# A minibinder against the threonine-rich sheet of a carboxypeptidase regulatory-like domain

An arginine, long and positively charged, rises from a β-sheet otherwise rich in threonines. This sheet is the binding site on the target, a carboxypeptidase regulatory-like domain-containing protein from Archangiaceae. A 93-residue minibinder covers it with its own strands and loops.

Target sequence: MHRARAMWMVLGLAHLAACDGGLRVPNPERDPCTEELVTLRVEVVDAQGGLVSGAIVTATNTDTGHSVTSTTSERGVTTAVNEDIGPGRVRLTALGGTRPSDSAEVVWTCDECHCTPEPSSVQLHLRP

Starting binder sequence: QPGTIGGKPVYIVVARITNDDGQSALVQGFFVEEDGEMKLVYYFVTSDEIPPDADLSDYDIEIDEAFSMDNNEHEPIDEATRAKLLAALAANQ

This is the structural model for those sequences.
């Protein structure tokens, strides 16, 4: 199974032994899974429903303890939470200034290619 | 100033806590530095068994990760700062 993982120590150098010559043959067994990671869209809004830029979003997989932390863009959104958080229940919270949000839960389920979140988008509401 | 509070960097700790009964959970803590001290802004416990606002003084705490947010990027912190964060998280009072 070929999943695009954030492995910055790239071991993808195929060391080819050219014992059969240099003929290039298309590989029909190439993994049909796309390499693009599936992401969760997270919005942060304040008590008035305004989108909040620069909020700190933290997602934690409750089964593994793996966490991801990122900040919302100028549009109040982050997609930094992706399938590399792994399958399971993922809890999300945000901090906008000193105001925490309510928490939300997203469940990631995996097949042989990708993990997919349900729901695929979440809105976190900062307390007043 | 994304990832700041009052123009100051936010320090973030991801830690494991355990109690005498062997229950464990993850904790995330958010701090700012004021007057040479780490001030806890918010913490959150992630567990099926332990409440999200549980008093951390009853637990052993081990930091898994610690970093600051500066210009929307995770910045590494030194061991002295890491020790301050652990002490501040444990005090959570």
């Amino acid at each position: 199974m070929h999943r695009a993982r954030a492995m910055w120590m790239v071991l993808g150098l195929a060391h080819l032994a050219a014992c059969d010559g240099g003929l290039r043959v298309p590989n029909p067994e190439r993994d049909p899974c796309t390499e693009e990671l599936v992401t969760l869209r997270v919005e942060v809004v304040d008590a008035q429903g305004g989108l909040v830029s620069g909020a700190i979003v933290t997602a934690t997989n409750t089964d593994t303890g793996h966490s991801v932390t990122s900040t919302t863009s100028e549009r109040g959104v982050t997609t930094a939470v992706n399938e590399d958080i792994g399958p399971g229940r993922v809890r999300l919270t945000a901090l906008g200034g000193t105001r925490p949000s309510d928490s939300a839960e997203v469940v990631w389920t995996c097949d042989e290619c990708h993990c997919t979140p349900e729901p695929s988008s979440v809105q976190l509401h900062l307390r007043p | 100033q994304p990832g700041t509070i009052g123009g100051k960097p936010v320090y973030i700790v991801v830690a494991r806590i355990t109690n005498d009964d062997g229950q464990s959970a993850l904790v995330q803590g958010f701090f700012v530095e004021e007057d040479g001290e780490m001030k806890l802004v918010y913490y959150f416990v992630t567990s099926d068994e332990i409440p999200p606002d549980a008093d951390l003084s009853d637990y052993d705490i081990e930091i898994d990760e610690a970093f600051s947010m500066d210009n929307n990027e995770h910045e590494p912190i030194d061991e002295a700062t890491r020790a301050k964060l652990l002490a501040a998280l444990a005090a959570n009072q």

Every structure here is predicted, and each effect comes from comparing computed interfaces, with nothing measured. Each mutant is built on the best design so far and judged against it, and all substitutions are in the binder.

## The rim, from target Thr98 to Thr71

Val41Asn + Asn72Gln alters two separate contacts. Val41, on binder strand 3, rests against target Thr98, while Asn72, in a binder loop, hydrogen-bonds to target Thr71. Where both substitutions are made, predicted affinity falls steeply. The mutant has no reliable placement on the target. A lost nonpolar contact or an overlong amide could be responsible, but the two cannot be separated.

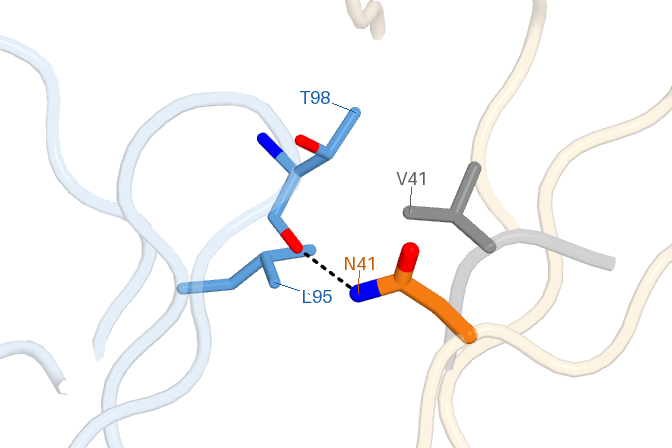
Val41Asn is shown with the old side chain in gray, the new one in orange, and target Leu95 and Thr98 in blue. Dashes in these pictures mark polar contacts in a single prediction; the text counts only contacts that most of the models share.

Gly3Pro stiffens the binder's N-terminal loop, where glycine grazes target Gly54, Ile56 and Thr71. Per the model, binding moves downward. Proline does settle against target Ile56 and Thr71, but binder Thr46 loses its contact with target Thr62, suggesting that the local gain disturbs the fit elsewhere.

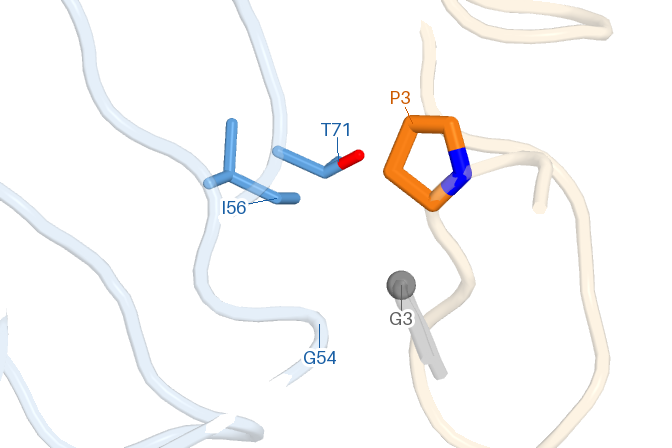
Gly3Pro is shown with target Gly54, Ile56 and Thr71.

## The binder's sheet and N-terminal loop

Ile12Met puts a longer, more flexible side chain on strand 1, where isoleucine lightly brushes target Ile56 and Thr69. With methionine, the binder is predicted to hold the target far less firmly. No dependable bound structure emerges. Such faint contacts hardly explain the loss, though the β-branched isoleucine may help keep the strand in shape.

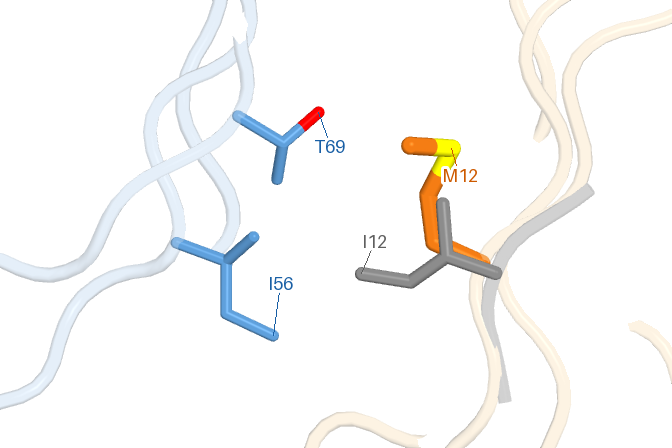
Ile12Met is laid onto the earlier design's pose, beside target Ile56 and Thr69.

Glu75Phe replaces a strand 5 glutamate that has no lasting contact with the target. This mutant shows essentially unchanged predicted binding and is not kept. Phenylalanine finds no steady partner either, which probably explains why so different a side chain is tolerated.

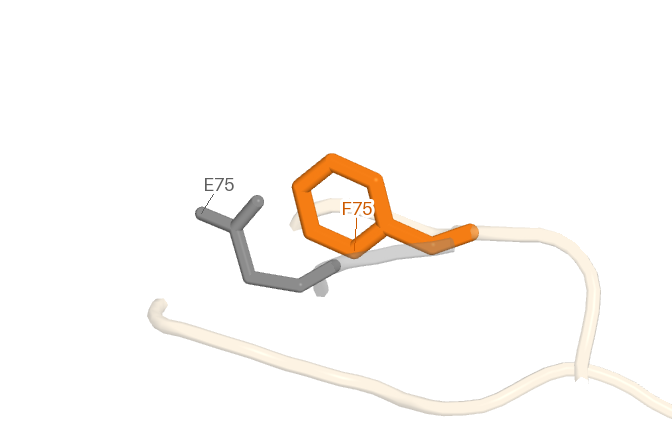
Glu75Phe is shown with the old binder laid onto the new pose and no target residue near enough to draw.

Phe30Ile removes a strand 2 ring that lies against target Leu95. Where this substitution is made, computed affinity declines. The binder's position becomes uncertain. Isoleucine is still hydrophobic, so the ring's reach or flat face may be what matters.

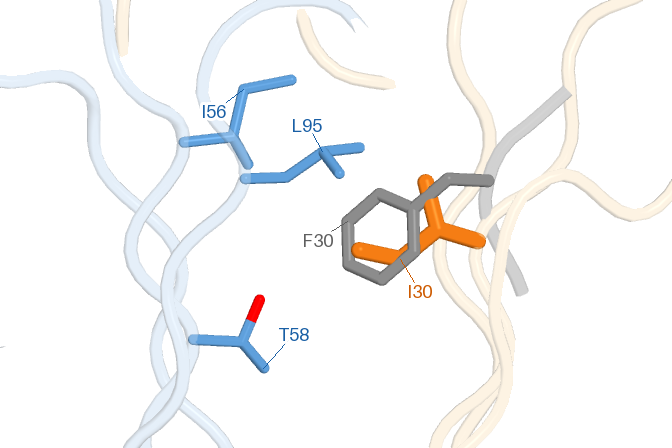
Phe30Ile is shown with target Ile56, Thr58 and Leu95.

Gly3Lys gives a long, charged side chain to the loop position that skims target Gly54, Ile56 and Thr71. Modelled binding moves downward relative to the best design so far. The complex is poorly defined. Since both proline and lysine lose ground, the loop may depend on glycine's small size or backbone freedom.

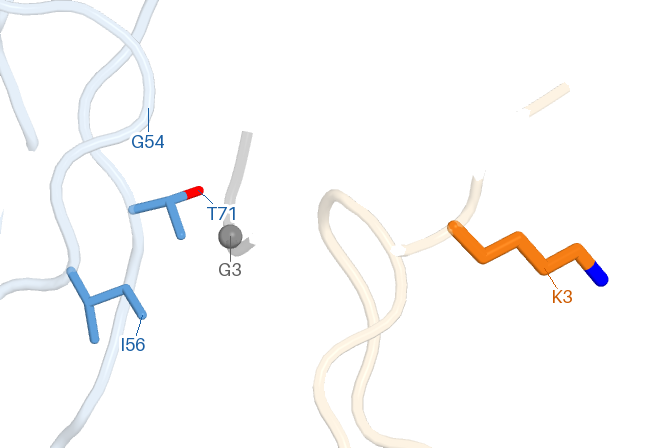
Gly3Lys is laid onto the earlier design's pose, beside target Gly54, Ile56 and Thr71.

Ile12Tyr introduces an aromatic ring where isoleucine just reaches target Ile56 and Thr69. With tyrosine, the binder is expected to hold the target much less firmly. As with methionine, no trustworthy pose results, which fits a need for a compact, branched residue.

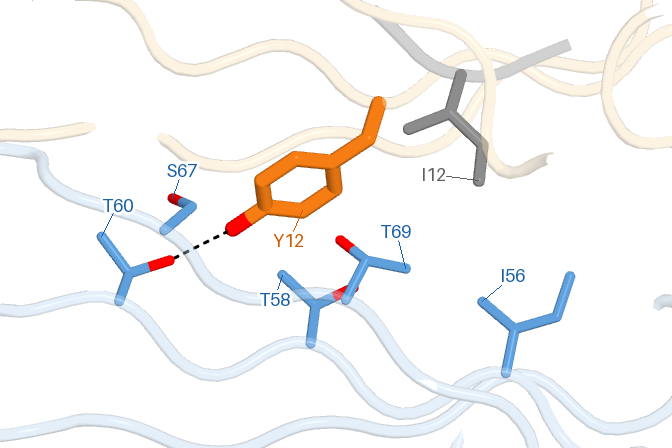
Ile12Tyr is shown with target Ile56, Thr58, Thr60, Ser67 and Thr69.

Gln28Ser + Val41Gln changes strands 2 and 3. Binder Gln28 leans on target Thr58 and hydrogen-bonds to target Thr60, and binder Val41 meets target Thr98. The double mutant shows reduced predicted binding. It cannot be placed with confidence. Serine may be too short, or glutamine too polar, but neither is tested alone.

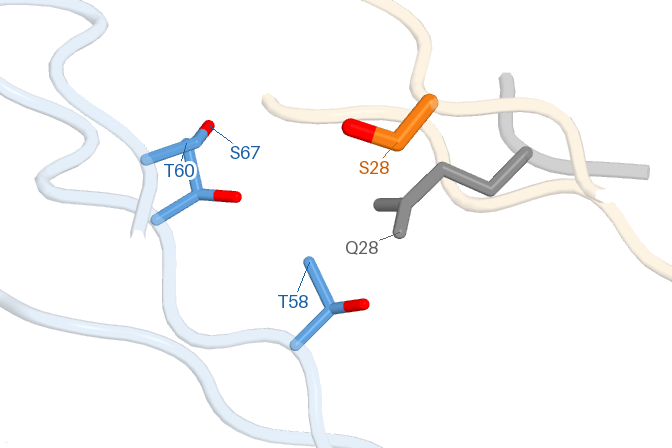
Gln28Ser is shown with target Thr58, Thr60 and Ser67.

## Around target Arg91 and Thr60

Thr46Leu, made on the still unchanged starting design, replaces a loop threonine that sits against target Thr62 and Arg91. Where leucine goes in, predicted affinity climbs sharply, and this becomes the best design so far. Leu46 nestles against target Thr60 and Arg91, and its backbone hydrogen-bonds to that arginine. Binder Ile12, Val14 and Leu26 gain contacts with target Thr69, Thr60 and Thr62, respectively. Binder Gln28 gives up its hydrogen bond to target Thr60, and binder Asp48 its salt bridge to target Arg89. Threonine methyl groups and the arginine's aliphatic stem offer nonpolar surface, which leucine probably covers better.

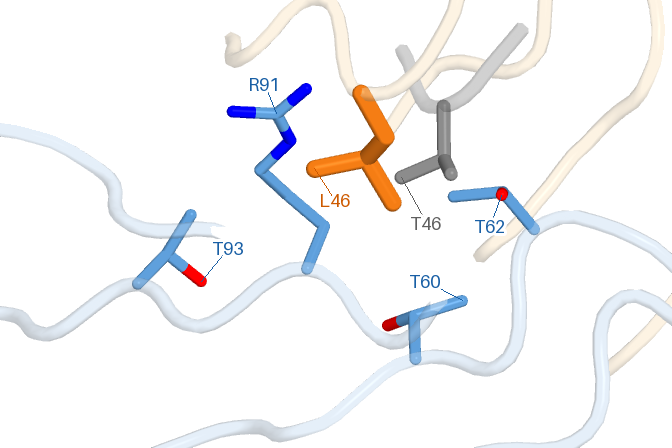
Thr46Leu is shown with target Thr60, Thr62, Arg91 and Thr93.

Pro2Glu + Leu46Lys replaces a loop proline touching target Thr71 and the leucine beside target Thr60 and Arg91. Per the model, binding moves downward. Glu2 scarcely reaches target Thr71. Lys46 hydrogen-bonds to target Thr60 and Thr93 and to the backbone of target Thr58 and Arg91, while binder Asp48 pairs with target Arg89 and Arg91. However, the contacts that binder Ile12, Val14 and Leu26 gained with leucine disappear. The added polar bonds seem not to repay the lost packing, though either substitution may contribute.

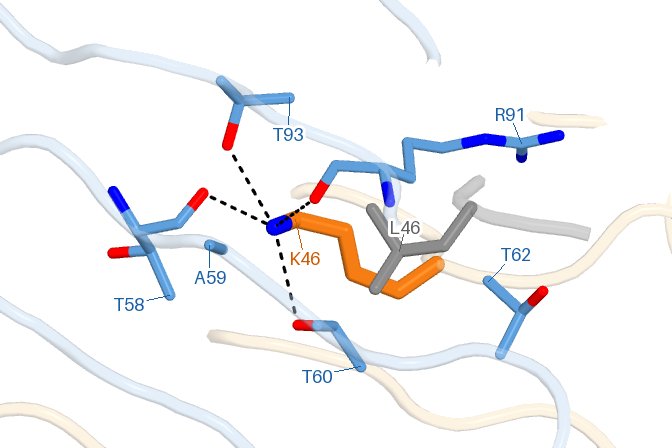
Leu46Lys is shown with target Thr58, Ala59, Thr60, Thr62, Arg91 and Thr93.

Leu46Asp puts a short acid where leucine meets target Thr60 and Arg91. With aspartate, the modelled binder holds the target far less firmly. No credible pose forms, despite the nearby positive charge. Stripping water from a carboxylate here likely costs more than a salt bridge could return.

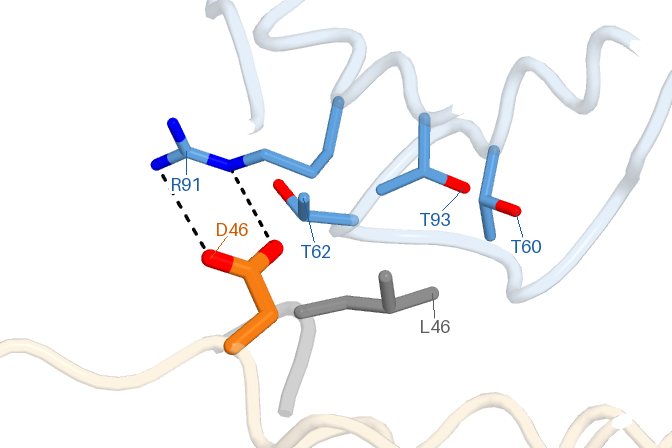
Leu46Asp is shown with target Thr60, Thr62, Arg91 and Thr93.

Leu46Tyr brings a bulky ring to the same spot against target Thr60 and Arg91. The mutant shows greatly reduced predicted binding. Tyrosine lies on target Thr60 and Thr93 and hydrogen-bonds to the latter, but no longer engages the arginine. Binder Val14, Ser47 and Glu65 lose contact with target Thr60, Thr62 and His66, respectively, so the ring may be wedging the surfaces apart.

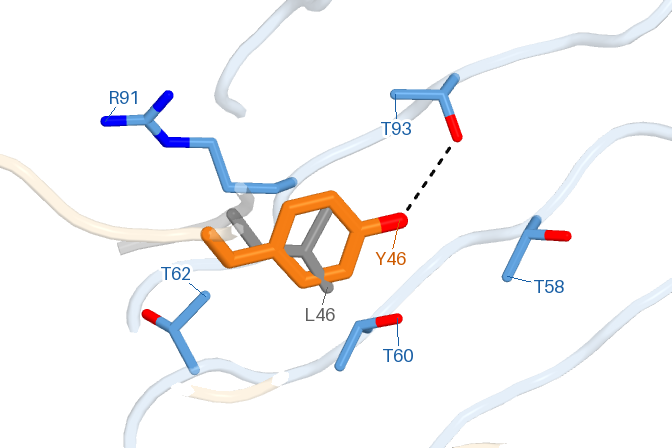
Leu46Tyr is shown with target Thr58, Thr60, Thr62, Arg91 and Thr93.

Phe30His + Leu46Tyr changes both the ring against target Leu95 and the leucine against target Thr60 and Arg91. Where the two are combined, computed affinity plunges. The bound arrangement is unresolved. Tyr46 alone already causes a large loss, so the effect of His30 is unclear.

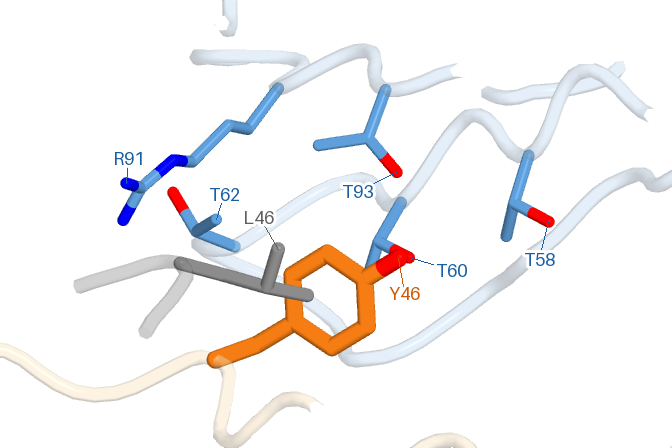
Leu46Tyr in the double mutant is shown with target Thr58, Thr60, Thr62, Arg91 and Thr93.

Gln28Asp + Asp64Lys alters charges on strands 2 and 4. In the best design so far, Gln28 touches target Thr58 and hydrogen-bonds to target Thr93, and Asp64 lies against target Gly65. Per the model, binding moves upward, and both substitutions are carried forward with Leu46. Asp28 hydrogen-bonds to target Thr60, while Lys64 has no stable target partner. Binder Asp48 gains salt bridges to target Arg89 and Arg91, and binder Met69 reaches target Ile56, although a few contacts lapse, including the backbone hydrogen bond of Leu46. A short acceptor may suit the threonine hydroxyl, but the credit belongs to the pair.

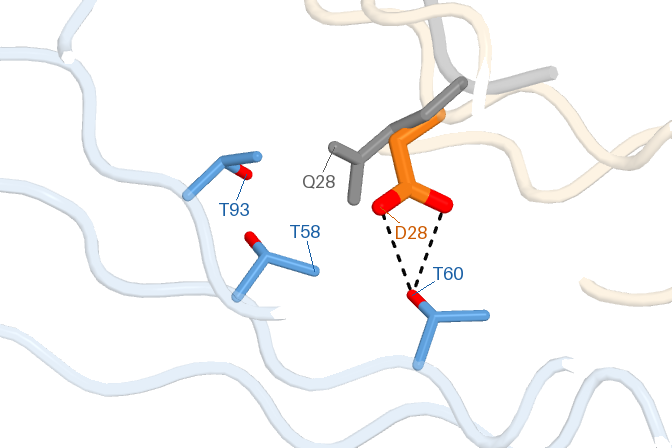
Gln28Asp is shown with target Thr58, Thr60 and Thr93.

## The target strand from Ser67 to Thr71

Ile12Tyr returns in this new background, where the isoleucine sits against target Thr69. With tyrosine, the binder is again predicted to hold the target far less firmly. It again lacks a reliable pose, suggesting that the changes elsewhere leave this position no more able to take a ring.

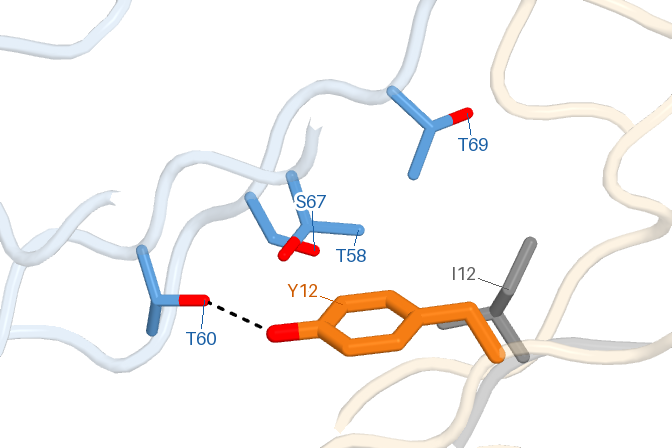
Ile12Tyr is shown with target Thr58, Thr60, Ser67 and Thr69.

Phe67His swaps a strand 4 ring that only skims target Ser67 and Thr69 for a smaller, polar one. The mutant shows about the same predicted binding and is set aside. Histidine makes the same glancing contacts, its nitrogens apparently not placed to bond with either hydroxyl.

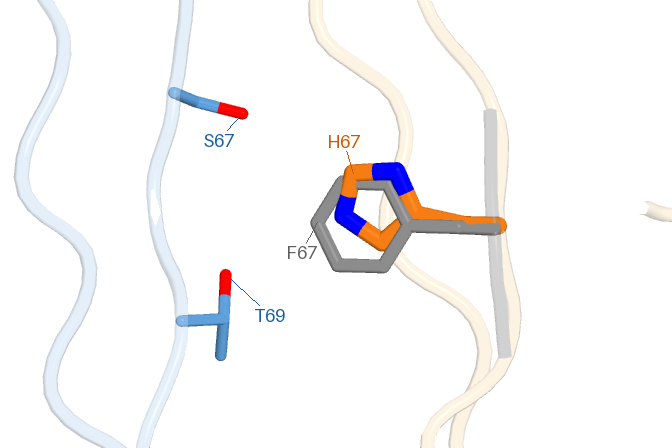
Phe67His is shown with target Ser67 and Thr69.

Phe67Tyr adds a hydroxyl to that same ring near target Ser67 and Thr69. Where it is added, predicted affinity climbs steeply, giving a new best design so far. Tyr67 hydrogen-bonds to both target residues and presses against the threonine. Binder Asn72 also gains hydrogen bonds to target Ser70 and Thr71, while binder Asp48 and Met69 release target Arg89 and Ile56, respectively. The hydroxyl likely spans a gap that neither phenylalanine nor histidine can bridge.

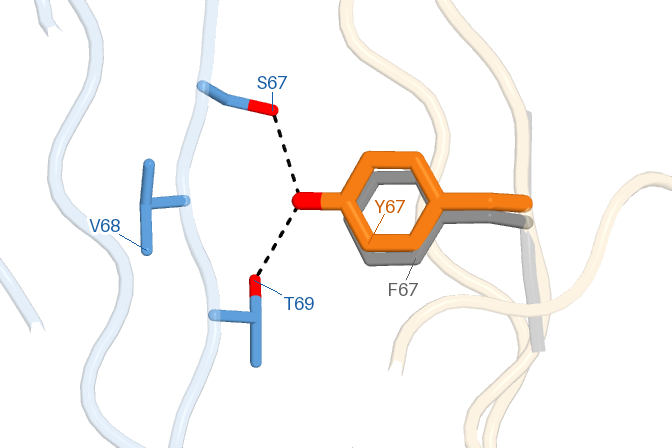
Phe67Tyr is shown with target Ser67, Val68 and Thr69.

Met69Phe enlarges a strand 4 residue that rests on target Thr69. Modelled binding moves neither clearly up nor down, so methionine stays. The ring spreads over target Thr69, Ser70 and Thr71, but binder Asn72 loses its hydrogen bond to target Ser70, and the effects may cancel.

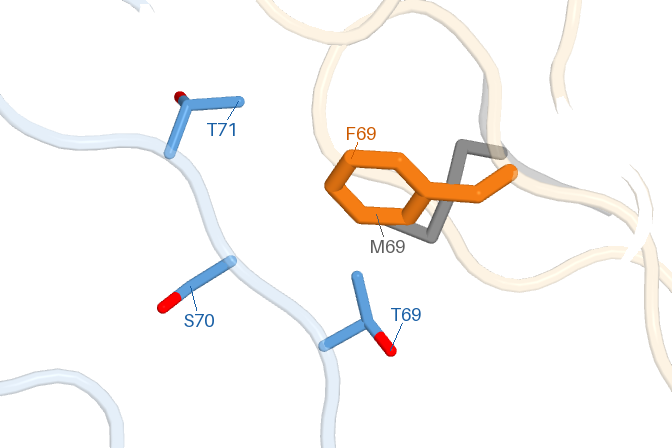
Met69Phe is shown with target Thr69, Ser70 and Thr71.

## The whole interface

The best design overall carries Gln28Asp + Thr46Leu + Asp64Lys + Phe67Tyr. Its interface is modelled with confidence, and its predicted binding is far better than that of the start.

Final binder sequence: QPGTIGGKPVYIVVARITNDDGQSALVDGFFVEEDGEMKLVYYFVLSDEIPPDADLSDYDIEIKEAYSMDNNEHEPIDEATRAKLLAALAANQ

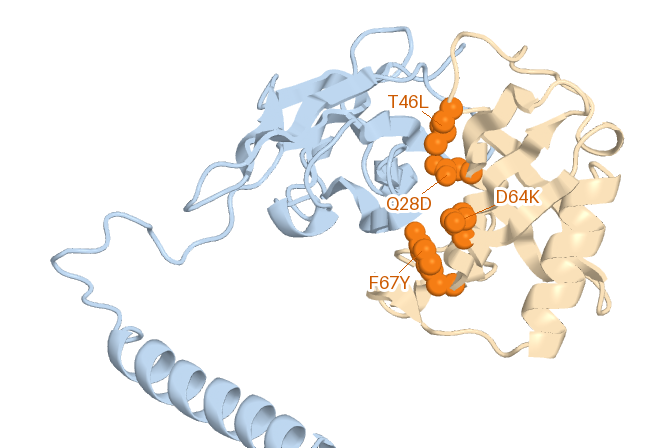
The final complex is shown with the target in pale blue, the binder in pale orange, and the side chains that differ from the start as orange spheres.

The predictions favor a binder that uses both the methyl groups and the hydroxyls of this threonine-rich sheet. The clearest preferences are leucine at binder position 46, against target Thr60, Thr62 and Arg91, and tyrosine at position 67, bonding to target Ser67 and Thr69. Binder Asp28, bonded to target Thr60, is favored as tested together with Lys64.

In the model, binder Phe30, Val41, Tyr42 and Phe44 cover the patch formed by target Leu95, Thr98 and Pro100. Binder Glu65, Asn72 and His74 hydrogen-bond along the target strand from His66 to Thr71, and binder Asp48 pairs with target Arg91.

The predictions also favor keeping the binder's small Gly3, branched Ile12 and aromatic Phe30. They argue against longer or bulkier side chains at position 12, against charge or a large ring at 46 and, on the weaker evidence of double mutants, against amides at 41. Extra contacts at one position do not reliably improve predicted binding when they cost packing elsewhere.